User: What chemical problem does this site on the putative pterin-4-alpha-carbinolamine dehydratase pose for an antibody Fv?

Target: MSTLTVDELVRKKCSPCEGGIPPVPADEARALLTHIEGWKLADDGTRIKRSWTAKNFMAAIDFFNKVAELAEQDGHHPDLHLEGYRNVSIELWTHAIGGLSENDFILAAKINQLPIKIKK

Starting Fv: VH: QVQLQQSGAELMNPGASVKISCKSTGYPVEFQYTEWVKQRPGHGLEWMGEILAIIDDRNHNEKFKGKAIFTADASSNTAYMELSSLTSEDSAVYYCARPKPGSYDYLDYWGQGTLVTVSA VL: DVLMTQTPLSLPVSLGDQASISCRSSQTLLYDDDFDDLEWYLQKPGQSPKLLIYKASNRESGVPDRVSGSGSGTDFTLKISRVEAEDLGVYYCFQTYSLPDTFGGGTKLEIK

Structure prediction before any mutation:
């Protein structure tokens, strides 16, 4: 897992994650995130998050619709946050294990591929 | 790193159909637009349209609506354009192009072009 | 459709000359944001087009400082301060403000 490249991650499909699988350790998560642009590990090591400032409200909604299609296709769903009409953030974690699974990194790498029109 | 490899030159009879392929390396075809551009000798570049497969979104230049059909196959990481009812006006070089992952609107990567010649 | 008009159609130069290429759009390309949805591409002989300038004035990575874009709204200019052999080819402006995306007609930069 810690040796996976972005190219390898974006080619994987998320799989069901049942309880009993240990969460990805914080050190391994940090190693993966060195290759996955823009995602930050939470202080408690249980989540990863990326933020964007969208161009406007509709750009944020359009981006979320693309993320929603991806999430439905892979069967793994992020937390989506829209604040101040254009400030987007996405958090990834796996409820079944209360922490990070490979699915969270797969989806983070795929989300990074999606087009978003951002404010400059 | 990212490369777009197009299928080879085609010599076609009038009235036939041809399907041009554009294989991507470096990132999945379904998460970002594939753009199609026509270049006839002496006529410059013409934007034909685009496809974003994850949301099944297609935008056509109206001039090519009914002439060109855009598809993509995730398993082969290949985008396609099919041209129908070929005439001498369809004799041209056809390019595929794709933006960088996560980017919008810029044609960063271009295929090498596919020459289609429609006999008189 | 947004009409993109480039002038001149052909620009003969000597190496070392300054070159200036104009692109005019039939409507503003400065939408509700802080930049223009205008790009410049160069197609060298026998090659695919390559992105040079995005957002009217931003150079793509690897594009030399002698190539610059300027303008806003409806009037845009690409300038080459000292033409070198590698600058020869056809230059296209391209708008992504409004579908369908449209190219200008091209400007061929060639040796006198």
């Amino acid at each position: 897992m810690s040796t996976l490249t972005v190219d390898e991650l974006v080619r994987k499909k998320c799989s069901p994650c049942e309880g009993g699988i240990p969460p990805v350790p914080a050190d391994e998560a940090r190693a993966l995130l060195t290759h996955i642009e823009g995602w930050k590990l939470a202080d408690d090591g249980t989540r990863i998050k990326r933020s964007w400032t969208a161009k406007n409200f509709m750009a944020a909604i359009d981006f979320f619709n693309k993320v929603a299609e991806l999430a439905e296709q892979d069967g793994h769903h992020p937390d989506l946050h829209l604040e101040g009409y254009r400030n987007v953030s996405i958090e990834l974690w796996t409820h079944a294990i209360g922490g990070l699974s490979e699915n969270d990194f797969i989806l983070a790498a795929k989300i990074n591929q999606l087009p978003i029109k951002i404010k400059k | 790193q990212v490369q777009l490899q197009q299928s080879g030159a085609e010599l076609m009879n009038p009235g036939a159909s041809v399907k041009i392929s554009c294989k991507s390396t470096g990132y999945p075809v379904e998460f970002q637009y594939t753009e199609w551009v026509k270049q006839r000798p002496g006529h410059g570049l013409e934007w034909m349209g685009e496809i974003l497969a994850i949301i099944d979104d297609r935008n056509h230049n109206e001039k090519f609506k009914g002439k060109a059909i855009f598809t993509a196959d995730a398993s082969s990481n290949t985008a396609y354009m099919e041209l129908s009812s070929l005439t001498s006006e369809d004799s041209a070089v056809y390019y595929c192009a794709r933006p960088k992952p996560g980017s919008y609107d810029y044609l960063d990567y271009w295929g090498q072009g596919t020459l289609v010649t429609v006999s008189a | 459709d947004v009409l993109m008009t480039q002038t001149p159609l052909s620009l003969p130069v000597s190496l070392g000359d300054q070159a200036s290429i104009s692109c005019r759009s039939s409507q503003t390309l400065l939408y509700d944001d802080d930049f223009d949805d205008l790009e410049w591409y160069l197609q060298k002989p026998g090659q695919s087009p390559k992105l040079l300038i995005y957002k009217a004035s931003n150079r793509e990575s690897g594009v030399p400082d002698r190539v610059s874009g300027s303008g806003s709204g409806t009037d845009f200019t690409l300038k080459i301060s000292r033409v070198e052999a590698e600058d020869l080819g056809v230059y296209y402006c391209f708008q992504t403000y409004s579908l369908p995306d449209t190219f200008g007609g091209g400007t061929k930069l060639e040796i006198k």

Model: The site mixes helices with lysine-rich loops, so a binder must cover nonpolar patches while accommodating positive charge. All structures and outcomes here are computed, not measured. Numbering is sequential along each chain. H: and L: mark the binder's heavy and light chains, and target residues have no prefix. Each mutant is compared with the reference, the best design so far.

User: What does H:I55V do?

Model: Predicted affinity is about unchanged, so the reference stays. In CDR-H2, H:I55 packs against the helical K66 and E69. Valine is similar but one carbon shorter, and its contacts are uncertain because the mutant has no reliable pose.

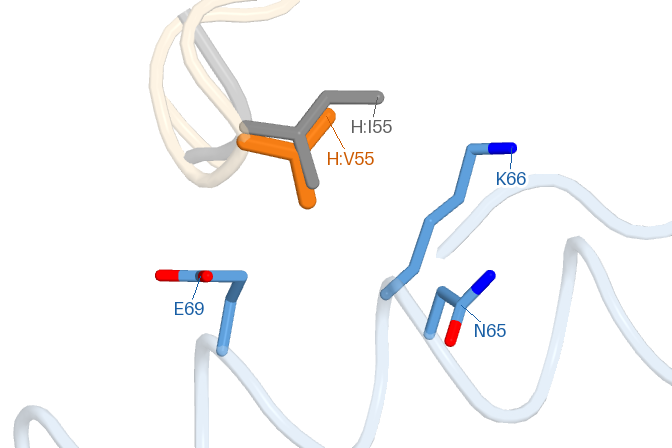
H:I55V near N65, K66 and E69, with the old side chain gray, the new one orange and target residues blue. These views use one predicted model apiece and draw its polar contacts as dashes; the text goes by what most predictions agree on, which may be fewer bonds.

User: And H:I54E next door?

Model: It is predicted to impair binding. H:I54 rests on L70 and Q73. The mutant cannot be placed confidently, but a charge beside leucine and near E69 is plausibly unfavorable.

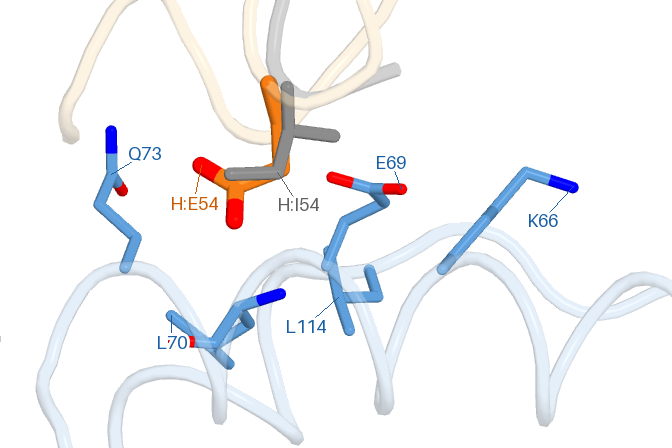
H:I54E laid onto the earlier pose, near E69, L70 and Q73.

User: What about H:I55V + L:D37H?

Model: This ranks lower, with an uncertain pose. L:D37 in CDR-L1 forms a salt bridge with K117, which histidine cannot replace. Since H:I55V alone changes little, the lost acid is the likelier cause.

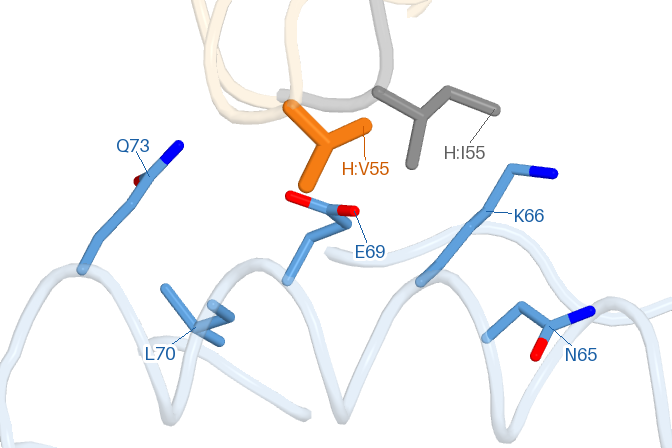
H:I55V beside K66, E69 and L70.

User: How does H:F31M + L:N58D fare?

Model: The modelled interaction gets weaker. H:F31 in CDR-H1 lies against L70, K110, Q113 and L114, while L:N58 only grazes K120. Flexible methionine may fill the ring's space poorly, but no clear pose emerges and neither mutation is isolated.

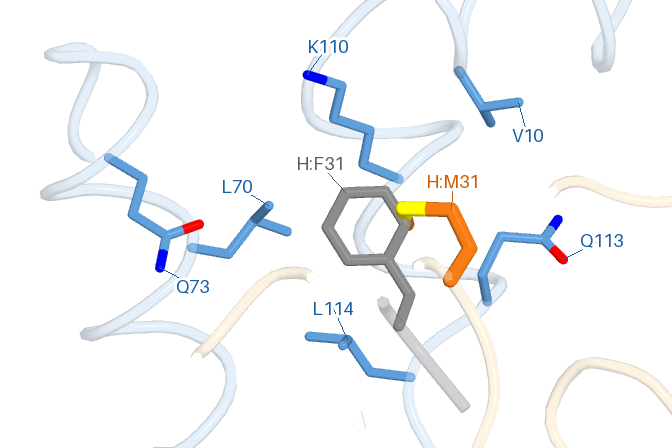
H:F31M among L70, K110, Q113 and L114.

User: And H:P28W + H:Y104W + L:D34Y?

Model: Predicted affinity decreases. In the reference, H:P28 touches V10, H:Y104 covers P115 and K117, and L:D34 pairs with K119. Added bulk or lost charge could be responsible, and the unresolved pose cannot tell us which.

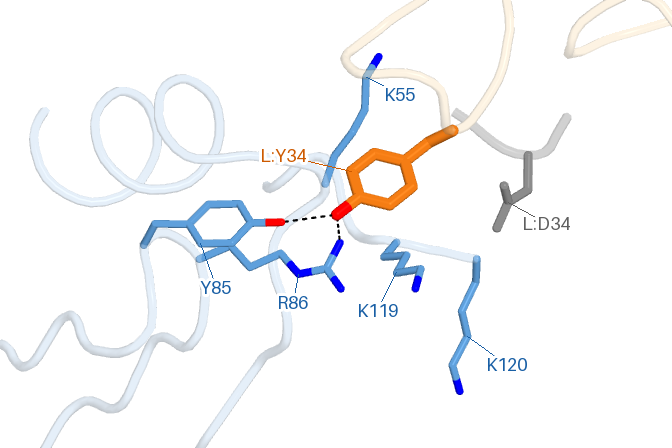
L:D34Y near K55, K119 and K120.

User: What happens with H:I54A + H:Y104A?

Model: This ranks higher and becomes the reference. H:A54 trades packing on L70 and Q73 for a backbone hydrogen bond to Q73, while H:A104 in CDR-H3 still touches K117. H:F31 gains contact with V10, and H:Y33 with K66. Smaller side chains may let the loops settle better, though neither mutation can be credited alone.

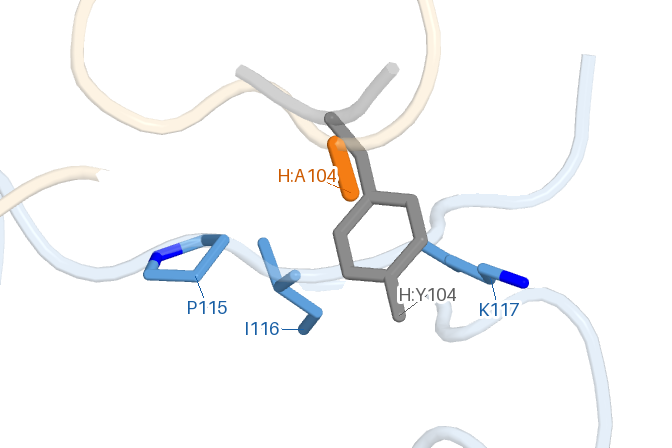
H:Y104A beside P115, I116 and K117.

User: What about H:F31I + H:Q32R?

Model: Predicted affinity decreases sharply, and the pose is unreliable. H:F31 packs against V10, K110 and Q113, while H:Q32 brushes Q113 and P115. Losing the flat ring could hurt, as could adding a cation near a lysine-rich surface.

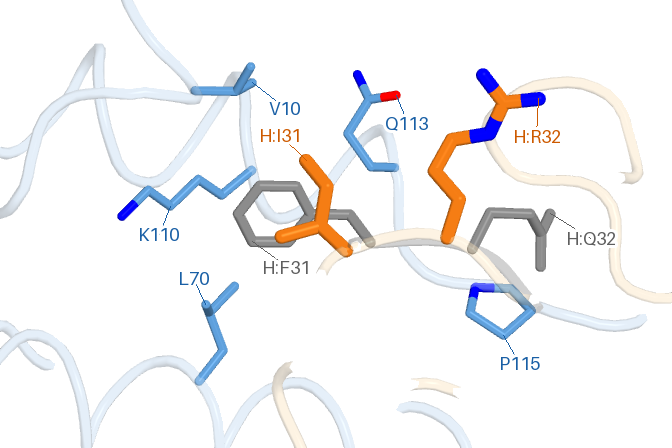
H:F31I + H:Q32R near V10, K110, Q113 and P115.

User: And H:G102L?

Model: It is far inferior by the score. H:G102 in CDR-H3 makes a backbone-to-backbone hydrogen bond with Q113. The mutant's placement is unclear, but leucine probably obstructs the close approach that glycine allows.

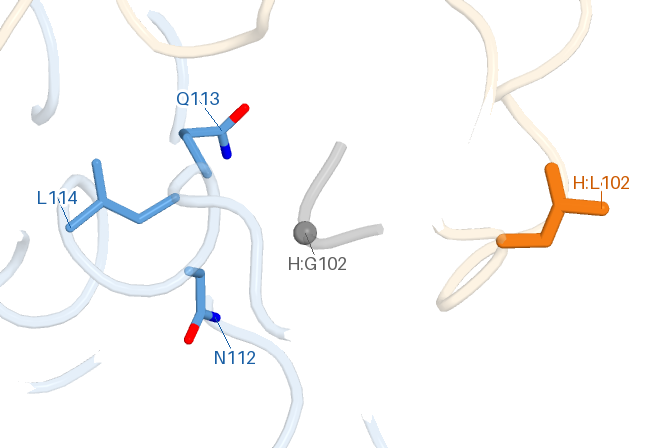
H:G102L overlaid on the earlier pose, beside N112, Q113 and L114.

User: How about H:A54N + H:D105Q?

Model: The modelled interaction gets much weaker, with no dependable pose. Asparagine may crowd the spot where the H:A54 backbone bonds to Q73, and glutamine removes the charge that H:D105 pairs with K117. Either could explain the drop.

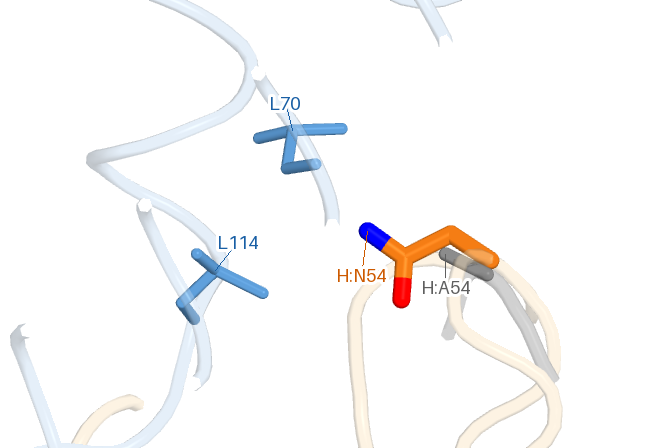
H:A54N laid onto the earlier pose, near L70 and L114.

User: What does H:F31Y + H:P101K do?

Model: It is predicted to impair binding severely. Tyrosine adds a hydroxyl where H:F31 meets V10, K110 and Q113. Lysine replaces a rigid proline that skims N112 and Q113. Both could disturb the fit, but the mutant's contacts remain unknown.

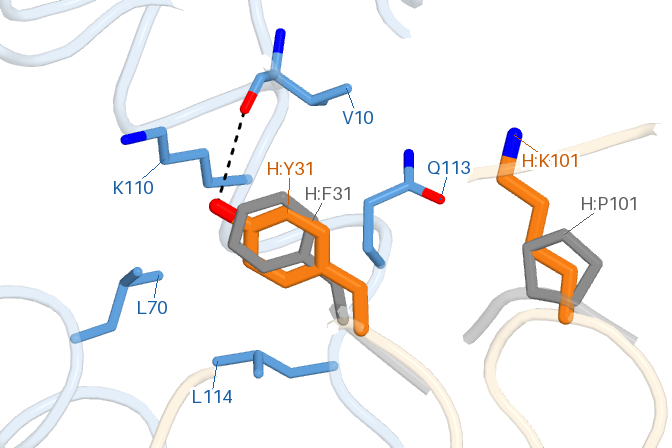
H:F31Y + H:P101K near V10, K110 and Q113.

User: And L:F35Y?

Model: Predicted affinity increases greatly, making this the reference. L:F35 in CDR-L1 simply packs against K55. Tyrosine keeps that contact, adds packing on I118 and K119, and hydrogen-bonds to the I118 backbone, presumably through its hydroxyl. Its own backbone also bonds to K55. These gains apparently outweigh losing the L:D34 salt bridge to K119 and the L:Y31 contact with K55. L:D34 now rests against K55.

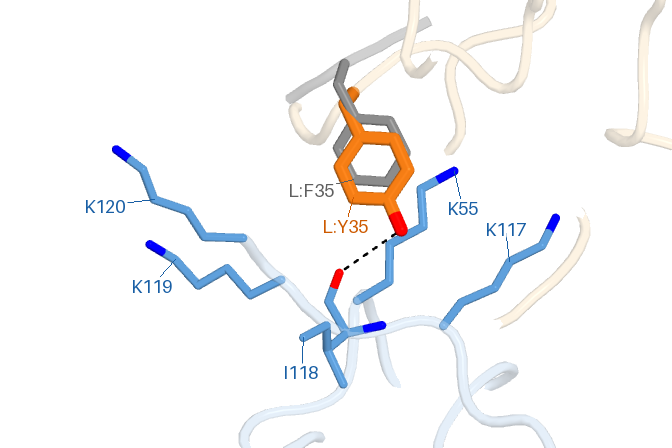
L:F35Y with K55, I118 and K119.

User: What about H:L52I + H:I55V + H:D57E?

Model: This is superior by the score and is carried forward as the reference. H:I52 retains packing on K66 and P115, as H:V55 does on K66, E69 and L70. H:D57 hardly reaches K66, whereas the longer glutamate forms a salt bridge. H:G102 gains a backbone bond to I116, and H:Y33 loses packing on K66. The salt bridge is a plausible cause, but it is not tested alone.

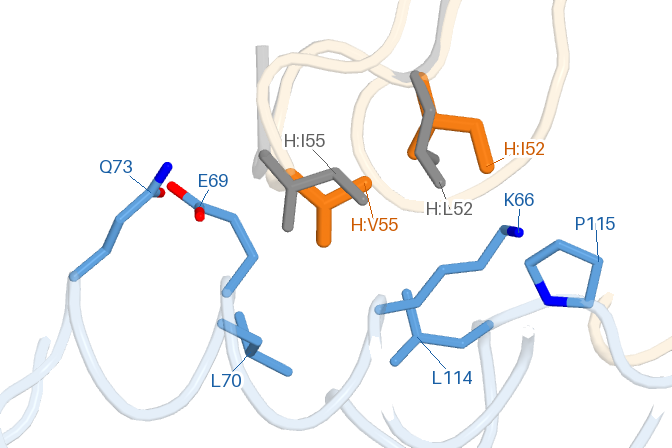
H:L52I + H:I55V near K66, E69, L70 and P115.

User: How does H:E30L + L:D37W fare?

Model: It ranks far lower. H:E30 only grazes V10, and leucine makes no lasting contact. Tryptophan packs on K117 but forfeits the L:D37 salt bridges to K55 and K117. L:Y35 and L:T96 lose their backbone bonds to those respective lysines, although L:Y31 gains a hydrogen bond to N56. As with histidine, removing the acid looks the likelier problem.

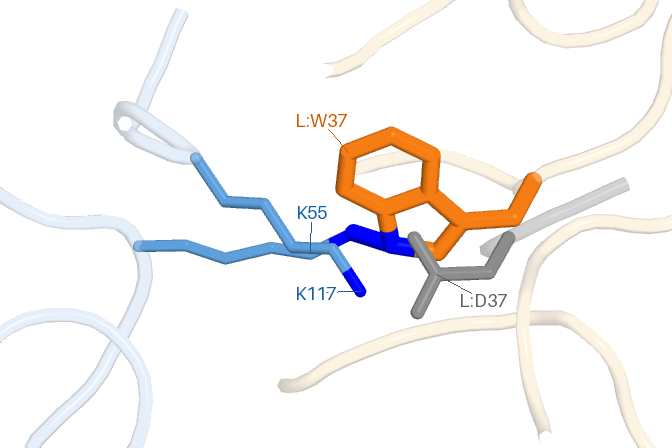
L:D37W beside K55 and K117.

User: And H:D56N?

Model: Predicted affinity holds about level, and the reference stays. Both side chains make only glancing contact with E69 and Q73, so charge seems to matter little here.

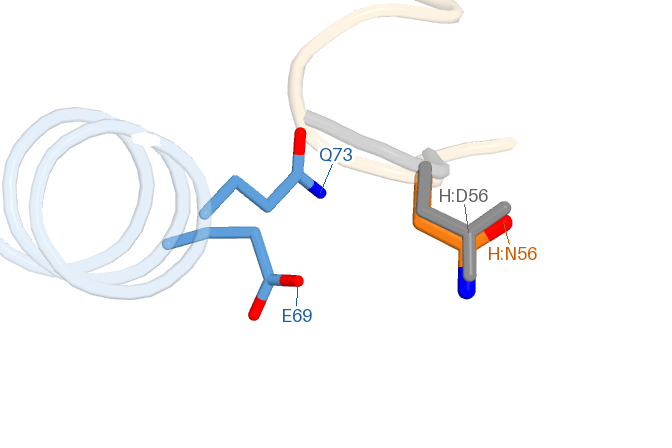
H:D56N near E69 and Q73.

User: What about H:P28R + H:D56N + H:P99G?

Model: The modelled interaction gets weaker. Arginine gives up proline's packing on V10 and sits near the like-charged R11. H:N56 remains peripheral, and neither residue at H:99 makes steady contact. H:F31 slips off L70, H:Q32 off P115 and H:I52 off K66, despite new contacts from H:Q32 and H:Y33. Repulsion is a likely cause, though glycine may also loosen CDR-H3.

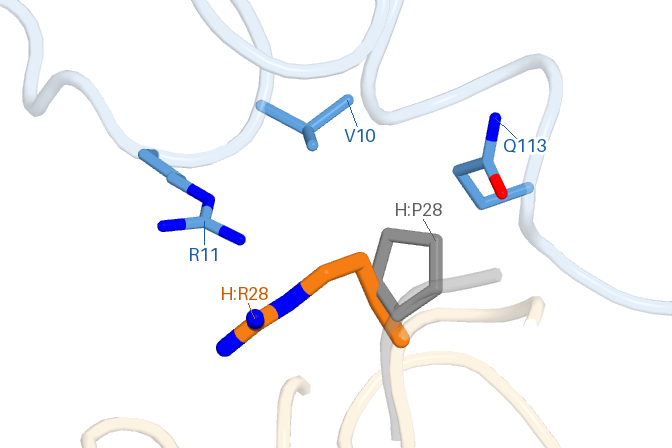
H:P28R near V10, R11 and Q113.

User: What does H:Q32L do?

Model: Predicted affinity decreases steeply. H:Q32 packs against P115, whereas leucine merely brushes Q113, and neighboring H:F31 loses L70. Glutamine may help position CDR-H1, although the contacts do not fully explain so large a drop.

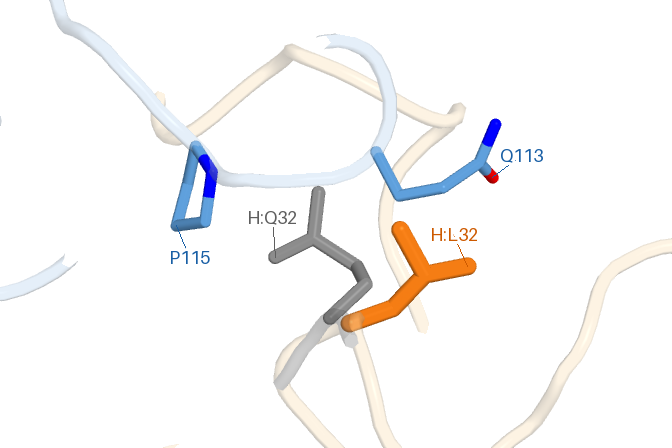
H:Q32L beside Q113 and P115.

User: And H:D108A?

Model: It ranks about the same and is not adopted. Neither residue at this CDR-H3 position makes steady contact with the target.

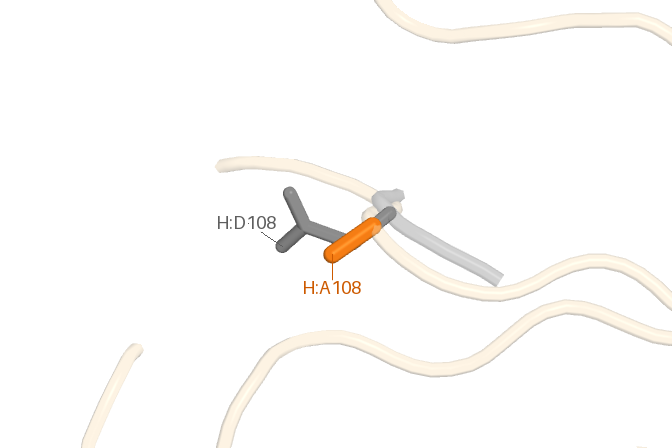
H:D108A, with no target residue close enough to draw.

User: Which design ranks highest overall?

Model: The one carrying H:L52I + H:I54A + H:I55V + H:D57E + H:Y104A + L:F35Y. It ranks far above the start, with a confidently predicted interface.

Final Fv: VH: QVQLQQSGAELMNPGASVKISCKSTGYPVEFQYTEWVKQRPGHGLEWMGEIIAAVDERNHNEKFKGKAIFTADASSNTAYMELSSLTSEDSAVYYCARPKPGSADYLDYWGQGTLVTVSA VL: DVLMTQTPLSLPVSLGDQASISCRSSQTLLYDDDYDDLEWYLQKPGQSPKLLIYKASNRESGVPDRVSGSGSGTDFTLKISRVEAEDLGVYYCFQTYSLPDTFGGGTKLEIK

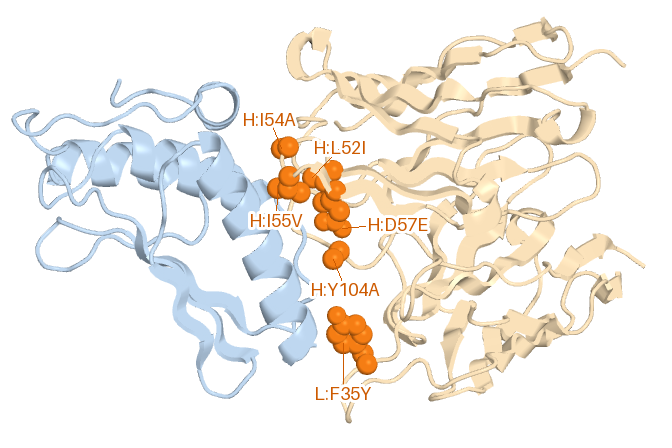
The final complex, with the target pale blue, the binder pale orange and side chains that differ from the start as orange spheres.

User: What does this target want from a binder?

Model: The predictions favor acids that reach its lysines: L:D37 for K55 and K117, and probably H:E57 for K66. They also favor hydrogen bonds to the target's backbone, from tyrosine at L:35 to I118 and from glycine at H:102 to Q113 and I116. Packing comes from H:P28 on V10, H:F31 on V10, L70, K110 and Q113, H:Q32 and H:Y33 on P115, and aliphatic side chains at H:52 and H:55 around K66. Alanines at H:54 and H:104 are favored as a pair.

The predictions argue against leucine at H:102 or H:32 and glutamate at H:54. Less certainly, because these changes come in combinations, they disfavor replacing H:F31, removing the acid at L:37 or H:105, and placing positive charge near R11.